# Substitutions in a nanobody against a bacterial FMN reductase-like protein

The target was a bacterial NADPH-dependent FMN reductase-like domain-containing protein.

Target sequence: MERTNNQPVYVVAICGSLRKGSSTHAALQIALAAAKEAGAEVELLELGEYELVFQGSVANESDYPPGVFKLREKVKRAQGILLGSPEYHGSFSGVLKSALDLMGFDEFENKVIGLIGVSGGRMGATNALSMLRTVGTALHAWVVPKDASIPNSSQAFDAEGNLRDPELAARVKAVGKQVTEFAALRNST

Starting nanobody, numbered sequentially along the chain: DVQLVESGGGLVQAGGSLRLSCAASGFTVSDYSMYWGRQAPGKGREWVSFISWDDDEAAYASSVKGRFTISRDNAKNTLYLQMNNLKPEDTALYYCAKVSGSPYVIEVSWGQGTQVTVSS

Here is the predicted structure of the unmutated complex.
Amino acid sequence: MERTNNQPVYVVAICGSLRKGSSTHAALQIALAAAKEAGAEVELLELGEYELVFQGSVANESDYPPGVFKLREKVKRAQGILLGSPEYHGSFSGVLKSALDLMGFDEFENKVIGLIGVSGGRMGATNALSMLRTVGTALHAWVVPKDASIPNSSQAFDAEGNLRDPELAARVKAVGKQVTEFAALRNST
Amino acid sequence: DVQLVESGGGLVQAGGSLRLSCAASGFTVSDYSMYWGRQAPGKGREWVSFISWDDDEAAYASSVKGRFTISRDNAKNTLYLQMNNLKPEDTALYYCAKVSGSPYVIEVSWGQGTQVTVSS
């Protein structure tokens, strides 16, 4: 006897760069397209659109701007979360960390996380990915084994936002697909 | 028709080994990520291991890492789970699973399961 589960999966990507046309944004779009092809409902979250403030900047929790609660609601609804960041100073971006600090177990516990890093350097974003994996584990999330490190980010993408290296493109897509598959598996349990 | 048929379960003493098989029909196992999950009595289903569709990369739940090995034999269209150093807490009904999707549709297919019982 075979059991099947046809449950919806919502995957959000959080872009750790505010720069227009960023390599981080382009990489996340590739992963989200693969998640959509694998069956997910997808959304990219642009942190600049939420008018966020730093964690602890208000006297009472209810005093946070509406954007904080909107971000929390989107992430809480998601079964899968893609975290994308440039590597700055051997780590992921402060913009991404500031957003993550506004969220906790209510949003991330038992969620499925995939990681994508970009770097202008030849060594890629391996330190940023390692530190993001630690954050995901601390939030009690399931960080998928595949991640993607994109070196030489200023030259890595064509004018249409596609990765020029087909092996890197396949790796970024595989992260999006793996997040979707794990999220679907967890929904069926 | 997609079908997944698990076999190889049984009763074994703690410290023993078993090899589970998942015979697949209606699709090619090498084209999909394949999973093993388990369900102990009175508990929810948990993932145990998977093998990636694209490069045979394998991953394991922390509770079984180093003791269990997932593999597949494409000629036999069969997924395996080698279980070594079995513990009483490994007692469960073991399922294999396939995940497939297309825009707007995602489907998880499970087998019927095979029982593994580990005695103290």

Every structure and binding outcome described here was predicted by computation, not measured.

## CDR1 and CDR3 around target E181

The first candidate combined S33->A in CDR1 with S102->T in CDR3. S33 had formed a hydrogen bond with target E181, while S102 had only grazed target residues 36–39. The pair was predicted to diminish binding severely, and no reliable bound structure emerged. Alanine lacks the hydroxyl that engaged the glutamate, a plausible cause, although an effect of T102 could not be excluded.

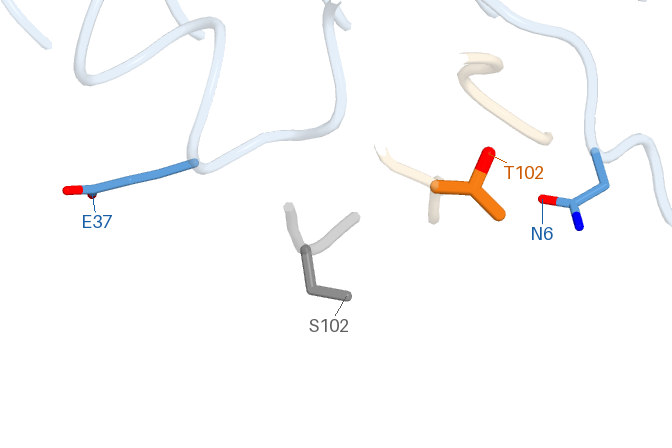
S102->T is shown near target N6 and E37, with the old side chain in gray, the new one in orange and target residues in blue. These views use one predicted model apiece and draw its polar contacts as dashes; the discussion ignores those that don't recur across predictions.

Y35->F and I106->G were next applied to the starting design. Y35 in CDR1 had hydrogen-bonded to target E181 and rested against F182 and L185, and I106 in CDR3 had covered target V9 and A184. The modelled interaction became much weaker, leaving the nanobody's placement uncertain. Loss of the tyrosine hydroxyl, of the isoleucine's nonpolar bulk, or of both may have been responsible.

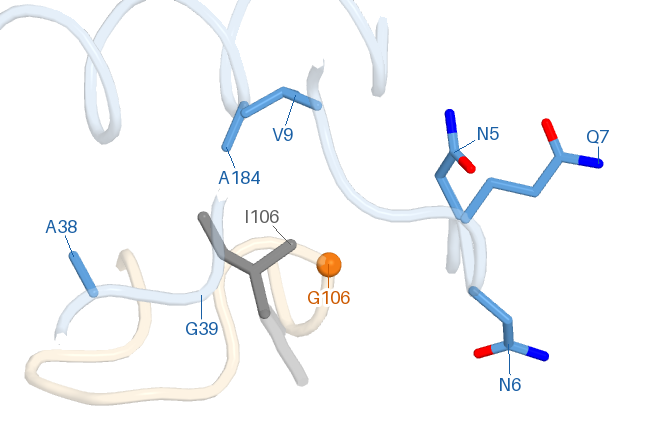
I106->G is shown with target Q7, V9, G39 and A184.

Another candidate enlarged two CDR3 residues through V99->Y and S109->R. V99 had lain against target E181, and S109 had skirted target E2, R3 and T4. These substitutions were computed to be highly unfavorable. New contacts could not be assigned, but the tyrosine may have crowded the target helix, or the arginine may have been repelled by target R3.

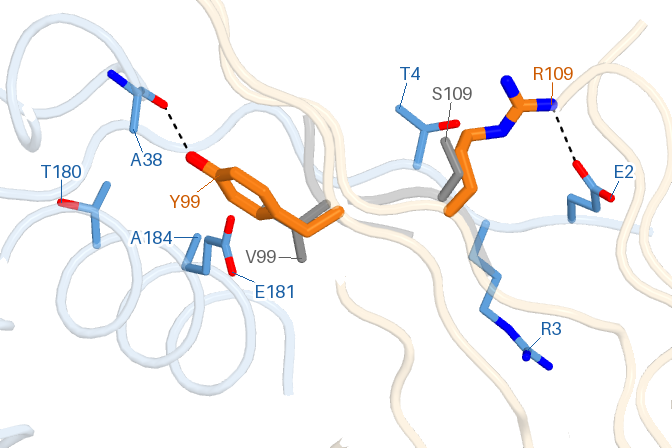
V99->Y and S109->R appear with target E2, R3, T4, E181 and A184.

## Nonpolar contacts along the target helix

F50->R in CDR2 was paired with V108->T in CDR3. F50 had contacted target P145, Q178 and F182. V108 had touched target A184, L185 and S188 while its backbone bonded to that of target N5. This candidate was expected to reduce affinity sharply and gave no dependable complex. Both substitutions put polar groups against largely nonpolar surface, where burying them was probably costly.

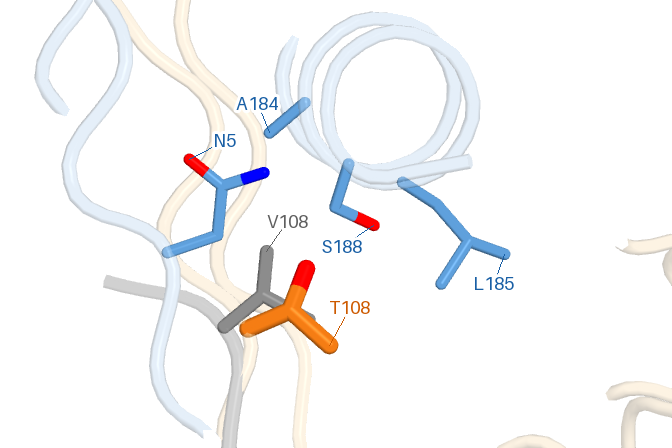
V108->T is drawn beside target N5, A184, L185 and S188.

V108->I changed the same valine, together with V105->R at a CDR3 position that had lightly touched target N6, A38 and G39. The combination was predicted to boost binding, and both substitutions entered the best design so far. I108 lay against target Q7, A184 and L185, and its backbone hydrogen bond shifted to target T4, while R105 remained peripheral. Target L185 gained contact with binder V99 and lost it with W110. A larger side chain that stayed nonpolar may have filled the site better, though its effect was not separated from that of R105.

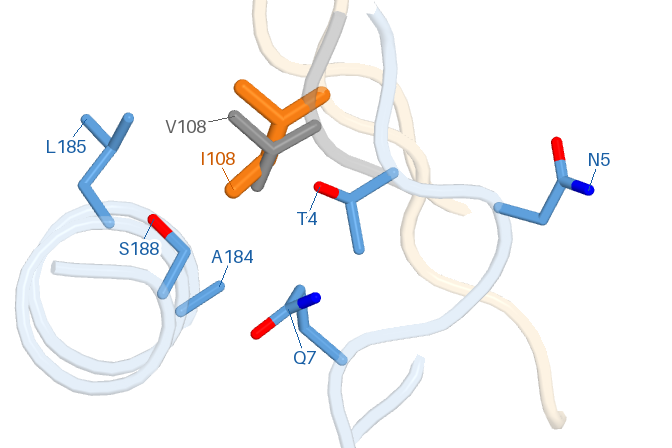
V108->I is shown among target T4, Q7, A184 and L185.

## CDR2 near target P145 and the edges of CDR3

On this background, E57->F and E107->V replaced two acidic residues. E57 in CDR2 had leaned on target K146, and E107 in CDR3 had formed a salt bridge with target R3. The result was predicted to be strongly deleterious, with no credible binding geometry. The salt bridge may have been important in this design, but the paired change left the cause unresolved.

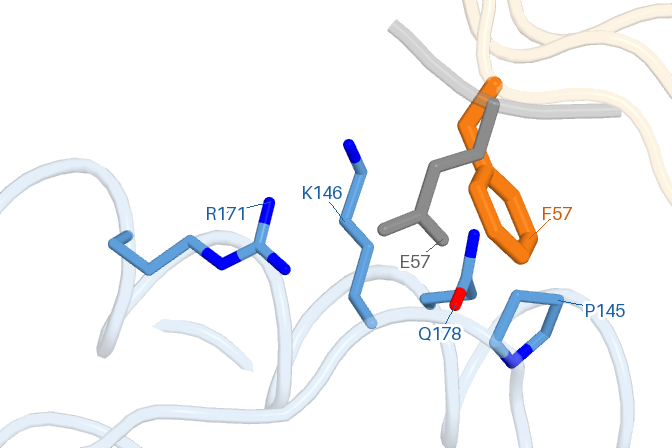
E57->F appears with target P145, K146, R171 and Q178.

E57->F was then combined with A58->I, G101->T and Y104->G. E57 again started beside target K146, and A58 had no consistent target contact. In CDR3, G101 had brushed target E37 and A38, and Y104 had brushed target N6 and G39. The modelled interaction grew stronger, and all four substitutions were carried forward.

F57 settled against target V144, P145, Q178 and F182, and T101 against target A38 and E181, whereas I58 and G104 made little or no contact. Binder W47 gained target L185 and T189, and binder W53 gained target Q178. In exchange, binder R45 left target T189, binder F50 left target Q178, and binder D54 lost its salt bridge to target K146. Aromatic cover of a mostly nonpolar patch plausibly helped, but the preceding candidate also contained F57, so any benefit depended on the surrounding sequence.

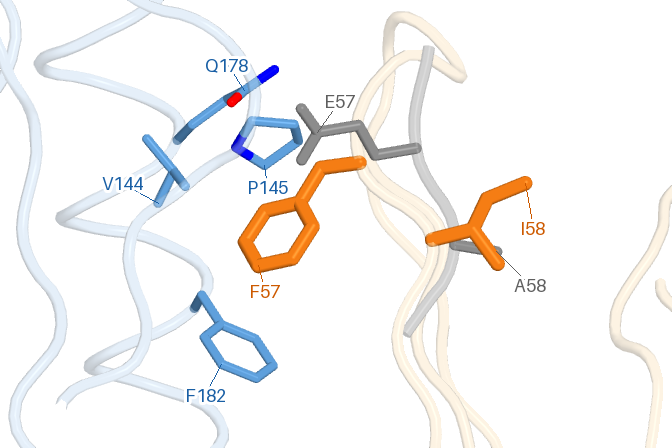
E57->F and A58->I are shown with target V144, P145, Q178 and F182.

The next candidate introduced A59->V and E107->L. A59 in CDR2 had contacted target F182, while E107, by now without its salt bridge, had only grazed target T4 and N5. The pair was predicted to be roughly neutral and was not retained. V59 reached target W142 as well as F182, L107 rested on target T4 and N6, and binder S109 gained a hydrogen bond to target T4. These added contacts did not explain the unchanged outcome.

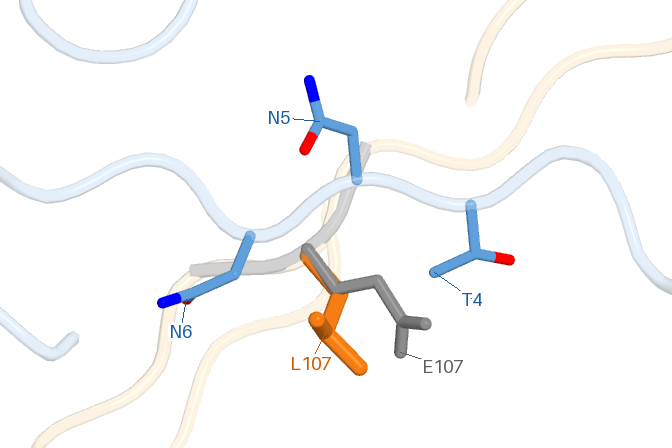
E107->L is drawn next to target T4, N5 and N6.

## The hydroxyl groups of CDR1

S33->Y and Y35->V redistributed bulk within CDR1. In the best design so far, S33 still bonded to target E181, while Y35 touched target L185 and bonded to S188. A large reduction in affinity was expected, and the complex could not be modelled with confidence. Tyrosine was perhaps too long to reproduce the serine's bond, and valine offered neither the reach nor the hydroxyl of Y35.

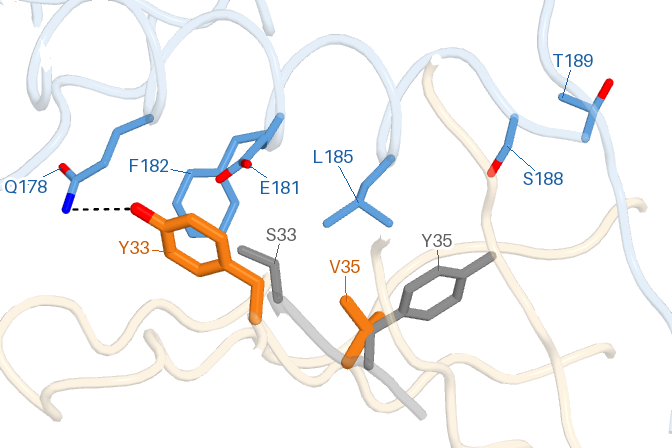
S33->Y and Y35->V appear with target E181, F182, L185 and S188.

S33->D replaced the same partner of target E181, accompanied by S109->G at the fringe of target residues 2–4. Binding was predicted to diminish greatly, and no trustworthy contacts were obtained. Aspartate would set one negative charge beside another, a likely penalty, although glycine might also have loosened the CDR3 backbone.

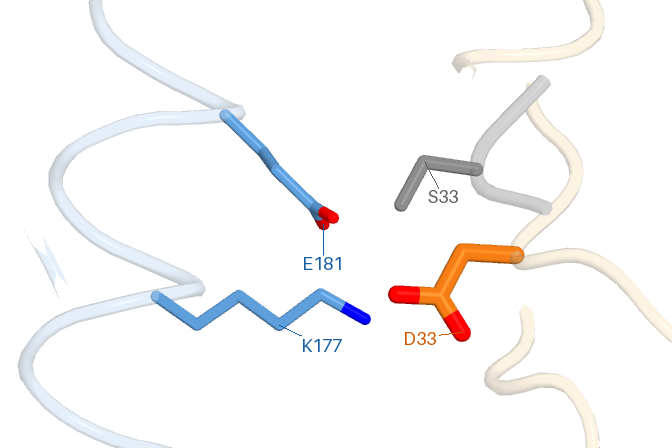
S33->D is shown near target K177 and E181.

## CDR2 and CDR3 across the interface

One candidate combined F57->Q, T101->S, P103->S and I108->V. F57 had covered the patch around target P145 and F182, and T101 had touched target A38 and E181. P103 had lain loosely near target K36, E37 and G39, and the I108 backbone had by then paired with target N5. Together the substitutions were computed to be very unfavorable.

Polar contacts nevertheless formed: Q57 bonded to the backbone of target K146, S101 to target K177 and E181, and S103 to the backbone of target E37. V108 paired with target T4 and N5 and touched A184, L185 and S188, and binder D54 recovered its salt bridge. However, position 57 lost target V144, Q178 and F182, binder W47 lost target L185 and T189, and binder W53 lost target A174. The new bonds apparently did not compensate for the lost aromatic packing.

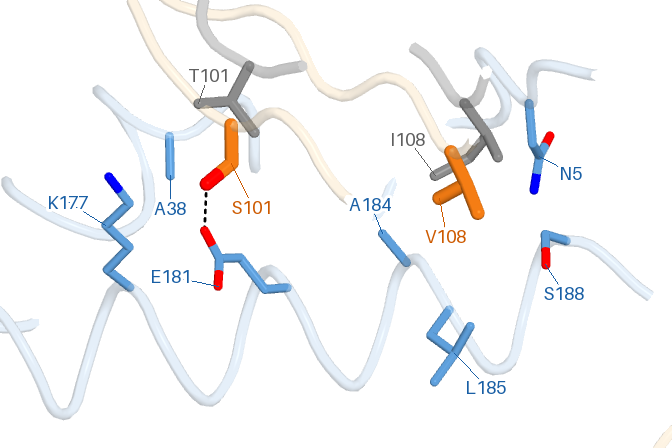
I108->V and T101->S are drawn with target N5, A38, K177, E181 and L185.

D54->W and D56->W in CDR2 were tested with R105->L and S109->H in CDR3. D54 had hydrogen-bonded to target Q178, and D56 had formed a salt bridge with target K146. R105 and S109 had made only glancing contacts. The modelled interaction weakened drastically, with no well-defined bound arrangement. The tryptophans removed negative charge near the target lysine and added considerable bulk, either of which could have contributed.

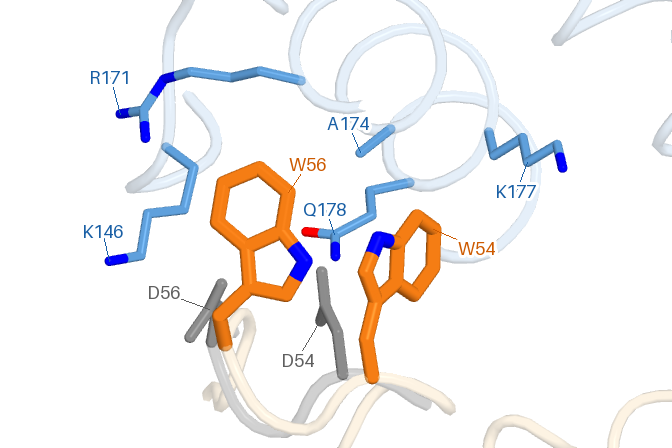
D54->W and D56->W appear with target K146, R171, K177 and Q178.

The following candidate carried D54->Y, F57->L, R105->Y and I106->D. D54 had bonded to target Q178, F57 had covered the adjoining nonpolar patch, and R105 had been peripheral. I106 had contacted target V9, G39 and A184, with backbone bonds to target N6 and Q7. The set was predicted to be severely deleterious, and its binding mode remained undetermined. A charge at the nonpolar site of I106 was one likely liability, but the CDR2 changes could also have mattered.

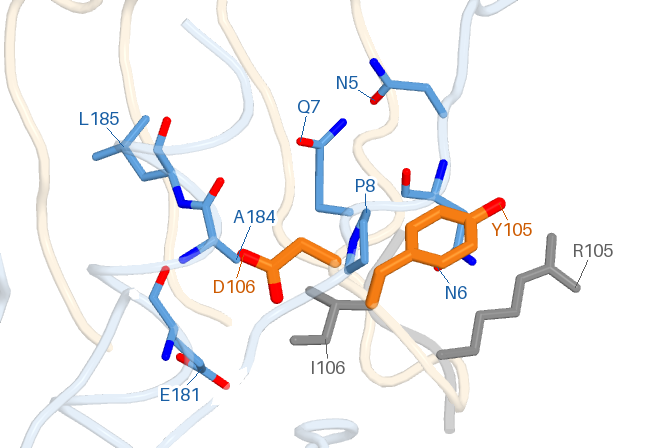
I106->D and R105->Y are shown with target N6, Q7, A184 and L185.

V99->I and E107->V altered CDR3 alone. V99 had rested against target E181, and E107 had scarcely reached target T4 and N5. The pair was expected to enhance affinity and became part of the best design so far. Both new residues kept their predecessors' contacts, and binder I106 lost its backbone bond to target N6, so the contacts offered no clear explanation. E107->V had earlier belonged to an unfavorable candidate and may have been tolerated here because E107 no longer formed a salt bridge.

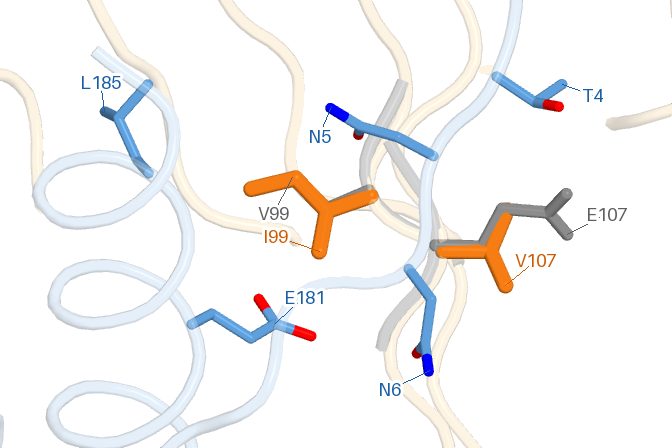
E107->V and V99->I are drawn with target T4, N5, E181 and L185.

W53->Q and F57->V were combined with T101->W and S102->F. W53 had lain along target A174, K177 and Q178, and F57 against target V144, P145, Q178 and F182. T101 had touched target A38 and E181, and the S102 backbone had bonded to that of target G39. This candidate was predicted to diminish binding steeply, could not be placed reliably, and was not kept. It plausibly stripped aromatic packing from CDR2 while overfilling the space around CDR3.

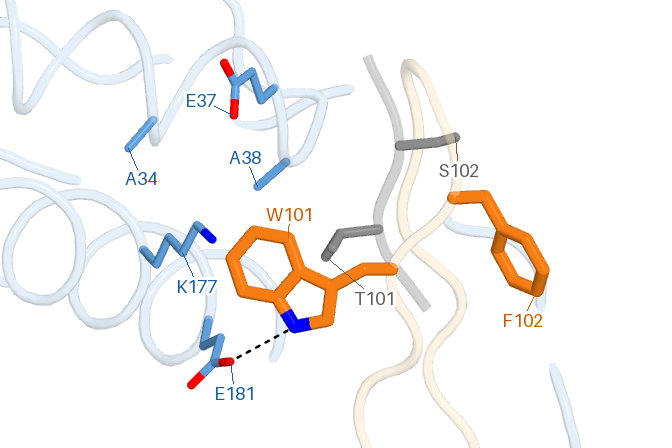
T101->W and S102->F appear with target E37, A38, K177 and E181.

## The interface as a whole

The best design overall carried E57->F, A58->I, V99->I, G101->T, Y104->G, V105->R, E107->V and V108->I. Its interface was modelled with confidence, and its predicted interaction was much stronger than that of the starting nanobody.

Final sequence: DVQLVESGGGLVQAGGSLRLSCAASGFTVSDYSMYWGRQAPGKGREWVSFISWDDDFIAYASSVKGRFTISRDNAKNTLYLQMNNLKPEDTALYYCAKISTSPGRIVISWGQGTQVTVSS

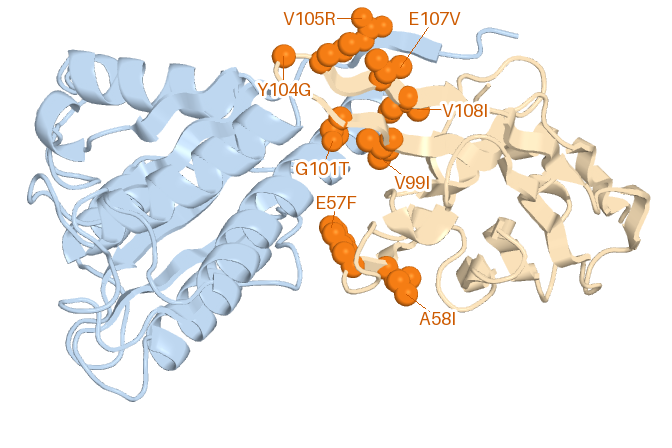
The whole final complex is shown with the target in pale blue, the binder in pale orange and side chains that differ from the start as orange spheres.

The predictions favored broad aromatic coverage of the target helix spanning A174 to S188 and of the neighboring W142, V144 and P145, supplied by binder Y35, W47, F50, W53 and F57. In CDR3 they favored aliphatic side chains at 99, 106 and 108 and a compact threonine at 101. The backbones of binder I106, I108 and framework W110 paired with target Q7, N5 and R3, respectively. The preferred polar partners were a small hydroxyl at binder 33 for target E181, and aspartates at binder 54 and 56 for target Q178 and K146.

The predictions disfavored candidates that replaced S33 or Y35, put polar or charged groups at binder 50, 57, 106 or 108, or introduced large aromatics at 54, 56, 99, 101 or 102. Because substitutions always came in groups, these position-specific preferences remained inferences. Overall, the models favored keeping nonpolar packing intact over trading it for additional hydrogen bonds.